# Nanobody substitutions against a clostridial DUF6922 protein

A tryptophan at the start of a helix is the most distinctive residue of this largely helical site on a DUF6922 domain-containing protein from Clostridia.

Target sequence: MKLPEDFKILFKNYNFEMLDTEKHKELIIKTVLANGNWEHIEKLFTFYSSNEIKDVFLKDFYGARELPIPTIYLWGSIFLDEKEYWEYRNMRSKMNLVEKWKQTRKIHK

Starting nanobody (VHH): QLQLVESGGGLVQAGGSMRLSCAASRNYSGVIYGWHRQAPGKQRELVAKIFIDHTNYADSVKGRFTISRDNTKNTVYLQMNSLKVEDTAVYYCAANIMYDPELYWGQGTQVTVSS

Predicted complex (target, then binder):
């Protein structure tokens, strides 16, 4: 199945017309979670179940961890157990105090 | 903007059941709704949360509590079964709208479980 045209902006580095919702599920889900606006995200949940989206997120989280840190903060708060989420957040805090201060400043501005 | 109004709290005997309701003043599709609780002398803790159809529960309430959402009524529910004295707390409804840094809270409703 093909993606609607409003997704094209998210896939500039790909041949958008060749993207298929079944063959490229991981790419599509990860790209939309990282870069999509709310309208893109709403439509994503019409193409895939929340469990399918969660499974792709978790595969990245426990694997290569290619998703950006802000994406993990948001979607981790939804898909991870609360204990595991806060263990991740605490680990990040210990590893990079300078980065933590920069992230806090960006979020609260 | 978003207002949350809890109802359904009160006094209940241990082993009993109670349902909390949280009426939201507006319907947002990109909202994480949650129930939190704060017992005397303790920090506020997450009890349950829901986003679209995805739910999470604190370990202490798994199997006893159920969070649900009725989008036609803009209402979030917490069904609490097999209540224990340890469940005594003020229960707060909370909402986190995606891409909004502001967290919205209700006023809270007291739940008291007597032995």

All structures and binding outcomes here were predicted by a computer model, and none was measured. Numbering runs sequentially along each chain and follows no antibody scheme. Each design was compared with the baseline, the best nanobody up to that point.

## 1. Y99F

Y99F, in CDR3, was predicted to be neutral. The model could not place the nanobody reliably with or without the tyrosine hydroxyl, so there were no contacts to interpret. The starting design remained the baseline.

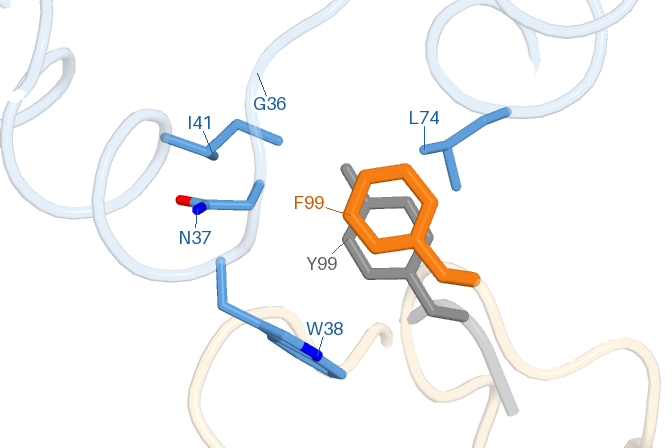
Y99F, with the old side chain in gray, the new one in orange, and target Gly36, Asn37, Trp38, Ile41 and Leu74 in blue. Only one of the repeated predictions is pictured each time, with dashes for its possible hydrogen bonds; the discussion ignores those that don't recur across predictions.

## 2. G30L

G30L, in CDR1, made the nanobody far more likely to bind, by the model. A defined binding pose emerged, with Leu30 against the target's Trp38, Ile41 and Glu42. Glycine has no side chain, so leucine probably supplied a missing hydrophobic anchor on this helix face. This design became the baseline.

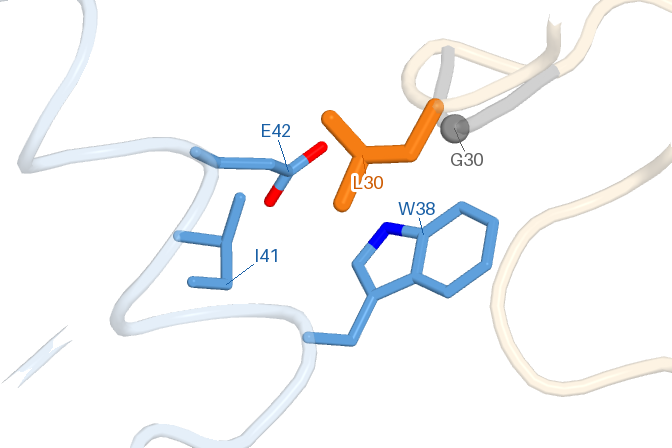
G30L beside target Trp38, Ile41 and Glu42.

## 3. I32L

The CDR1 substitution I32L was predicted to weaken binding. Either isomer touched target Ile78, but the surroundings shifted. Binder Ser29 lost its hydrogen bond to Trp38 and its packing against Glu42, and binder Ile97 left Trp38. New contacts, from binder Met98 to Trp38 and Ile78 and from binder Asn56 to Asp81, apparently did not compensate. Isoleucine, whose branching may have seated the loops better, was kept.

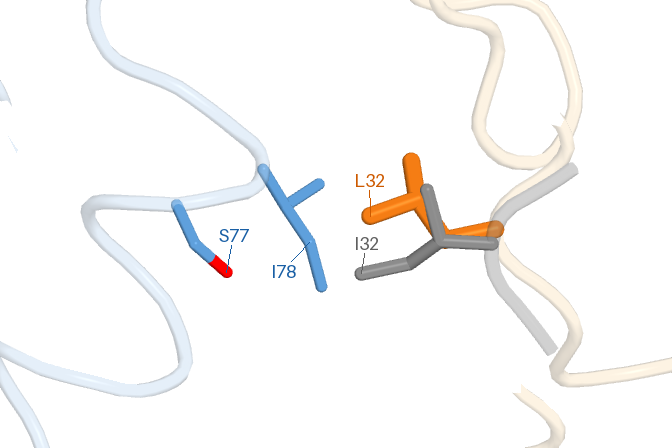
I32L with target Ser77 and Ile78.

## 4. I97L+M98L

Together, I97L+M98L in CDR3 were predicted to boost binding greatly. Leu97 lay against target Trp38, as isoleucine had. Leu98 kept methionine's contacts with target Leu74 and Trp75 and also reached Ile41. Elsewhere, binder Tyr99 met Asn37, while binder His54 left Ile78, touched Ser50 and hydrogen-bonded to its backbone.

A branched leucine, less flexible than methionine, may have fitted the hydrophobic surface between the helices better, but neither substitution could be credited alone. Both were carried forward.

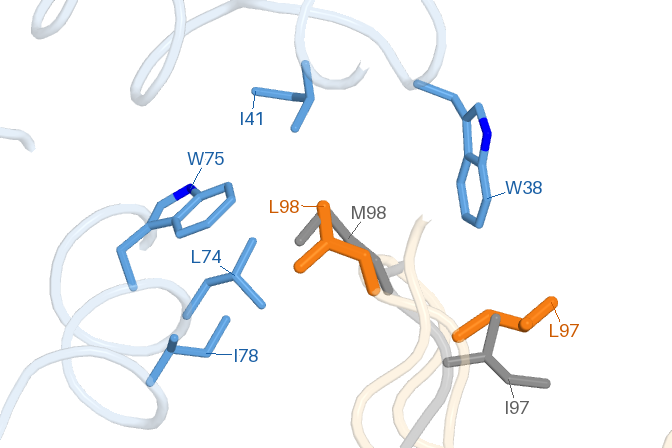
I97L+M98L among target Trp38, Ile41, Leu74, Trp75 and Ile78.

## 5. H54F

In CDR2, H54F was predicted to strengthen binding. Phenylalanine gave up histidine's hydrogen bond to the backbone of target Ser50, but stayed against Ser50, Lys54 and Phe79 and added Phe45 and Ile78. Covering more nonpolar surface probably outweighed the lost bond. Phe54 joined the baseline.

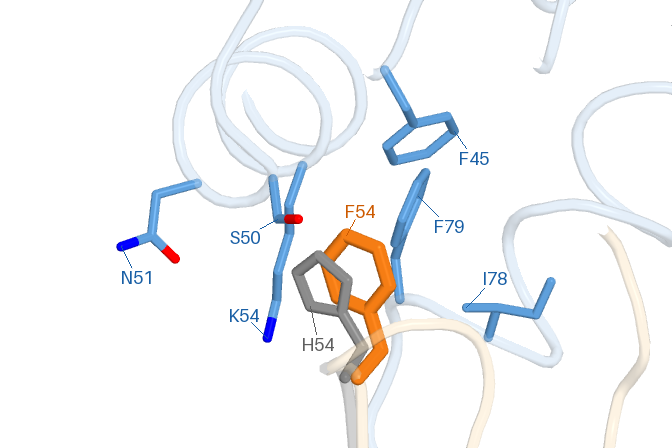
H54F with target Phe45, Ser50, Lys54, Ile78 and Phe79.

## 6. S29P+Y99F

S29P+Y99F, spanning CDR1 and CDR3, was predicted to be strongly deleterious. Pro29 still touched target Glu42 but lacked serine's hydrogen bonds to Trp38 and Glu42. Phe99 lost tyrosine's bond to the backbone of target Gly36, while keeping its packing and adding Trp38. The missing polar contacts were a plausible cause, although this design alone could not apportion the effect. The pair was dropped.

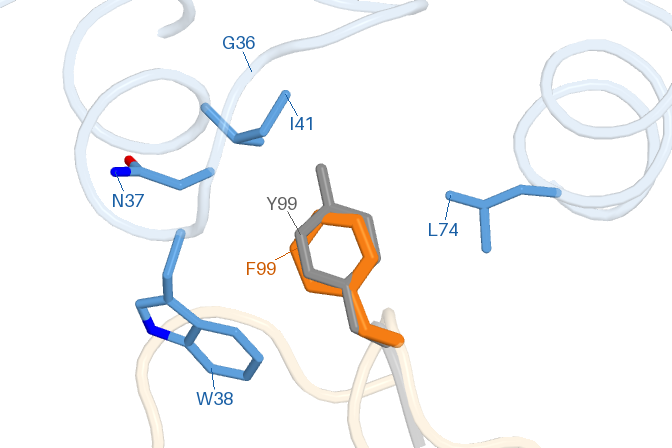
The Y99F substitution of this pair, with target Gly36, Asn37, Trp38, Ile41 and Leu74.

## 7. Y99F

Y99F alone, on the current baseline, left predicted binding about the same. The ring stayed against target Asn37, Ile41 and Leu74 and gained Trp38, while the Gly36 hydrogen bond disappeared and binder Leu98 slipped off Ile41. The hydroxyl therefore seemed dispensable in this setting. The baseline retained Tyr99.

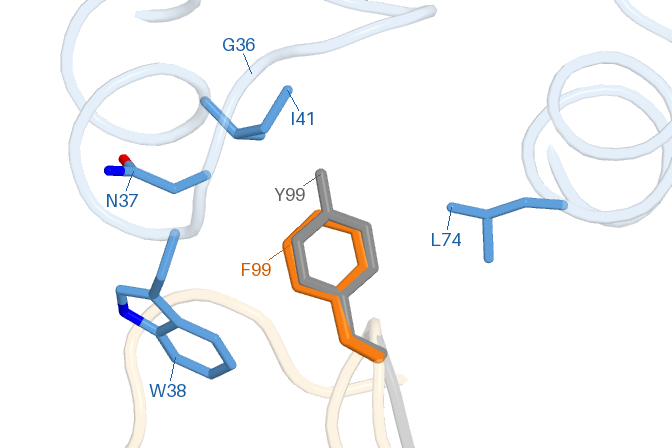
Y99F near target Gly36, Asn37, Trp38, Ile41 and Leu74.

## 8. N56P

With N56P in CDR2, the nanobody was far less likely to bind, by the model. Asn56 had hydrogen-bonded to the backbone of target Ile78, whereas proline only grazed that residue. The salt bridge from binder Lys49 to target Glu82 also vanished. Proline cannot donate a hydrogen bond, and its rigid ring may have distorted the loop. Asn56 stayed.

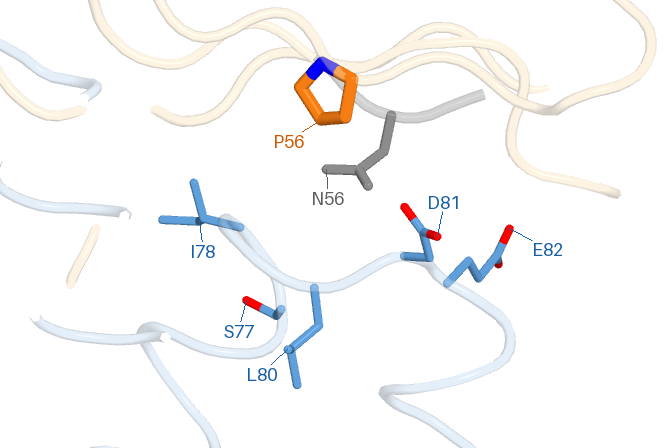
N56P alongside target Ser77, Ile78, Leu80, Asp81 and Glu82.

## 9. Y99S

Y99S was predicted to diminish binding sharply. Serine touched only target Trp38, giving up the Gly36 hydrogen bond and the packing against Asn37, Ile41 and Leu74. Although binder Leu98 gained Trp38, binder Ser29 lost contacts with Trp38 and Glu42, and binder Phe54 left Phe45. Set beside the neutral phenylalanine, this suggested that the ring mattered more than the hydroxyl. Serine was not adopted.

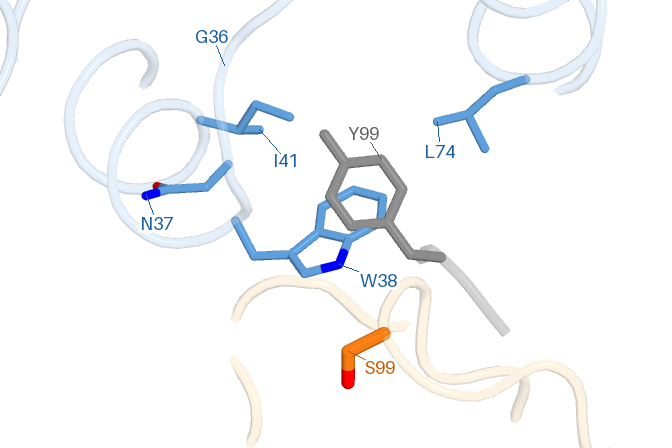
Y99S with target Gly36, Asn37, Trp38, Ile41 and Leu74.

## 10. I32F+Y99N

Combining I32F+Y99N was predicted to weaken binding severely. No reliable pose remained, so new contacts could not be assessed. Phenylalanine may have crowded the spot where Ile32 met target Ile78, and asparagine removed the ring that had covered target Ile41 and Leu74. Either or both could have been responsible, and neither was kept.

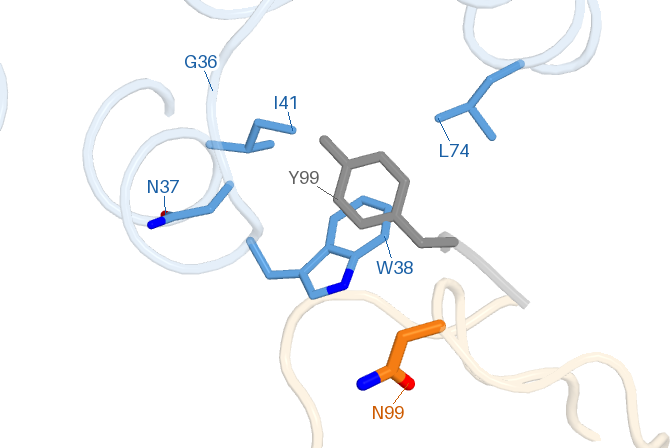
The Y99N substitution of this pair, with target Gly36, Asn37, Trp38, Ile41 and Leu74.

## 11. F54R+L97I

The model rated F54R+L97I, in CDR2 and CDR3, much less likely to bind. Binder Arg54 hydrogen-bonded to target Asn51, but lost Phe45 and Ile78 and brought a positive charge close to the target's Lys54. Ile97 made no lasting contact, whereas leucine had rested on target Trp38. Binder Ser29, Leu98 and Tyr99 also shed contacts, though Leu98 gained Trp38. Repulsion and poorer packing may both have contributed, and the baseline stood.

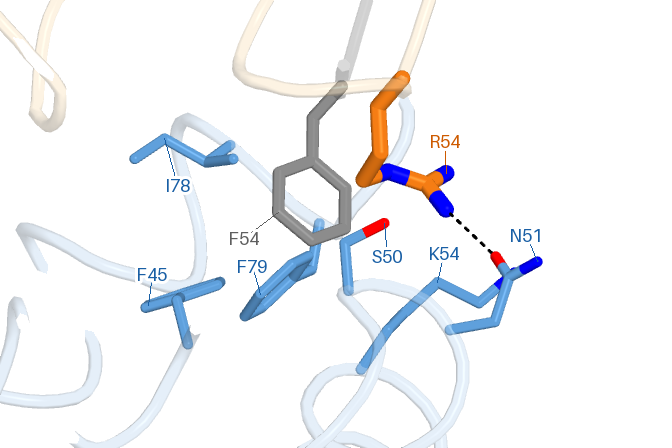
F54R among target Phe45, Ser50, Asn51, Lys54, Ile78 and Phe79.

## 12. L30F

L30F, in CDR1, was predicted to be highly deleterious. Phenylalanine met the same target residues as leucine: Trp38, Ile41 and Glu42. Its neighbor Ser29, however, lost its hold on target Trp38 and Glu42, hydrogen bonds included. The larger ring probably displaced the loop, suggesting that this position needed some bulk but had limited room. Leu30 was retained.

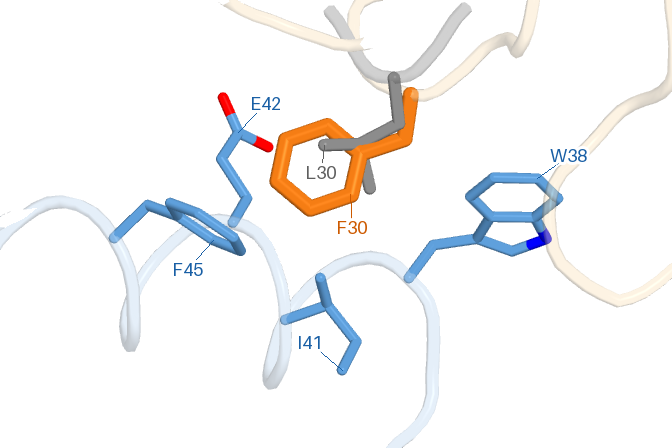
L30F beside target Trp38, Ile41, Glu42 and Phe45.

## 13. S29P

On its own, S29P was predicted to diminish binding. Proline lay against target Trp38 and Glu42 without serine's hydrogen bonds, and packing seemed an inadequate replacement. The penalty was smaller than for S29P+Y99F, hinting that the otherwise neutral Y99F carried a cost once Ser29 was gone. Serine stayed in the baseline.

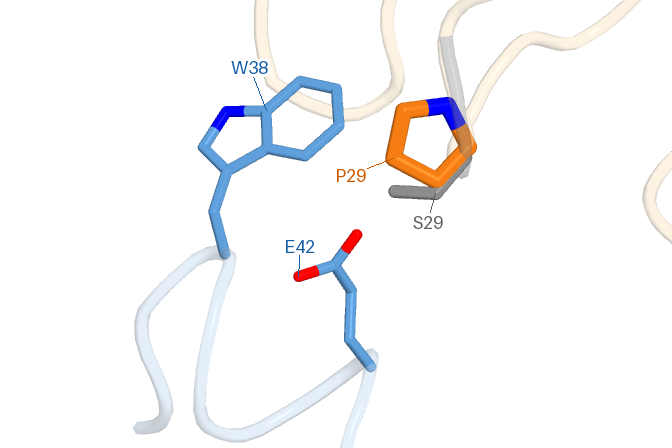
S29P with target Trp38 and Glu42.

## 14. N56D

N56D left the nanobody less likely to bind, by the model. This CDR2 residue's hydrogen bond moved from the backbone of target Ile78 to that of Glu82, and its new negative charge sat near the Glu82 carboxylate. Repulsion and the loss of the amide donor were likely causes. The uncharged Asn56 was kept.

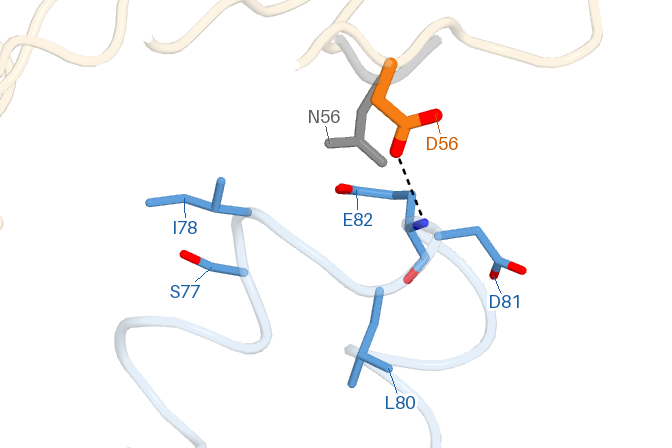
N56D near target Ser77, Ile78, Leu80, Asp81 and Glu82.

## 15. L98G+Y99F

The CDR3 pair L98G+Y99F was predicted to weaken binding greatly. Leu98 had spanned target Ile41, Leu74 and Trp75, but glycine merely brushed Trp38, and Phe99 held only Leu74. Binder Ser29 and Leu97 also lost their interactions with Trp38. Since Y99F alone was neutral, removing the leucine side chain was probably the main cause, though a joint effect remained possible. The pair was discarded.

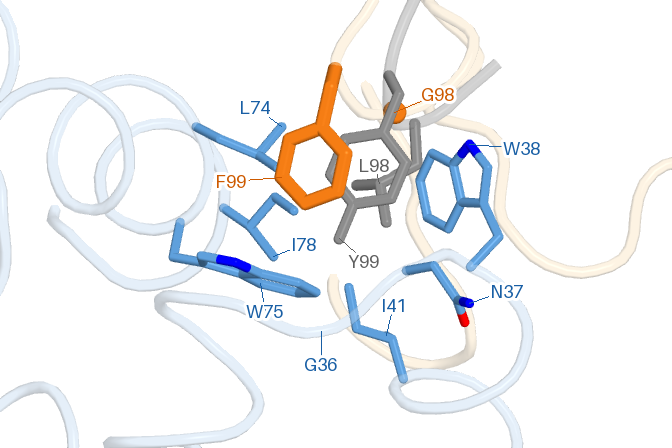
L98G+Y99F with target residues including Trp38, Ile41, Leu74 and Trp75.

## 16. F51D

F51D, in CDR2, was predicted to be severely deleterious. Phe51 had nestled against target Phe45, Trp75 and Ile78, and with aspartate the model found no dependable placement for the nanobody. A small, charged side chain presumably left this hydrophobic patch unfilled and was costly to bury. Phe51 remained.

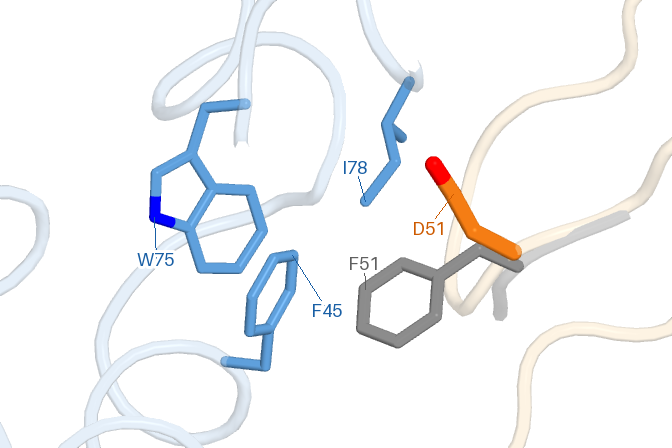
F51D laid onto the earlier design's pose, with target Phe45, Trp75 and Ile78.

## The final design

The best nanobody was design 5, carrying G30L+H54F+I97L+M98L. By the model, it was far more likely to bind than the start, and its interface was confidently predicted.

Final sequence: QLQLVESGGGLVQAGGSMRLSCAASRNYSLVIYGWHRQAPGKQRELVAKIFIDFTNYADSVKGRFTISRDNTKNTVYLQMNSLKVEDTAVYYCAANLLYDPELYWGQGTQVTVSS

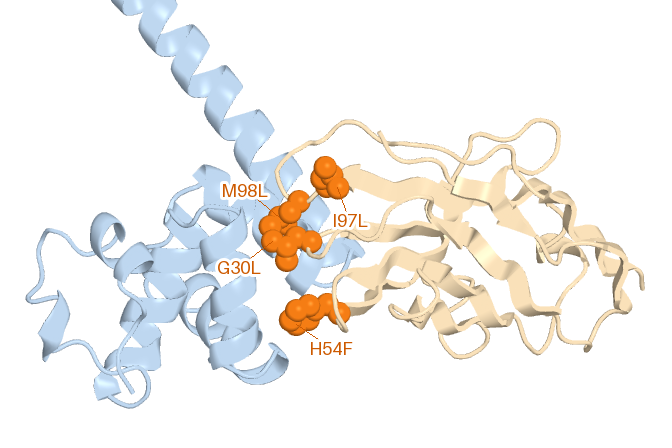
The whole final complex, with the target in pale blue, the binder in pale orange, and side chains that differ from the start as orange spheres.

## What this target wants

The predictions favored well-fitted hydrophobic side chains across adjoining patches. Around target Trp38, Ile41, Leu74 and Trp75, they favored leucine at binder position 30, the leucine pair at 97 and 98, and tyrosine or phenylalanine at 99. Around target Phe45 and Ile78, they favored phenylalanine at binder positions 51 and 54, with isoleucine at 32.

Polar contacts flanked this core. Binder Ser29 hydrogen-bonded to Trp38 and Glu42, and binder Asn56 to the Ile78 backbone. Binder Lys49 paired with Glu82, although that lysine was never varied.

The predictions argued against proline at binder position 29 or 56, a bulky ring at 30, leucine at 32, and very small side chains at 30, 99 and probably 98. They also disfavored charge on the hydrophobic patch, an acid near target Glu82 and, less certainly, a base near target Lys54.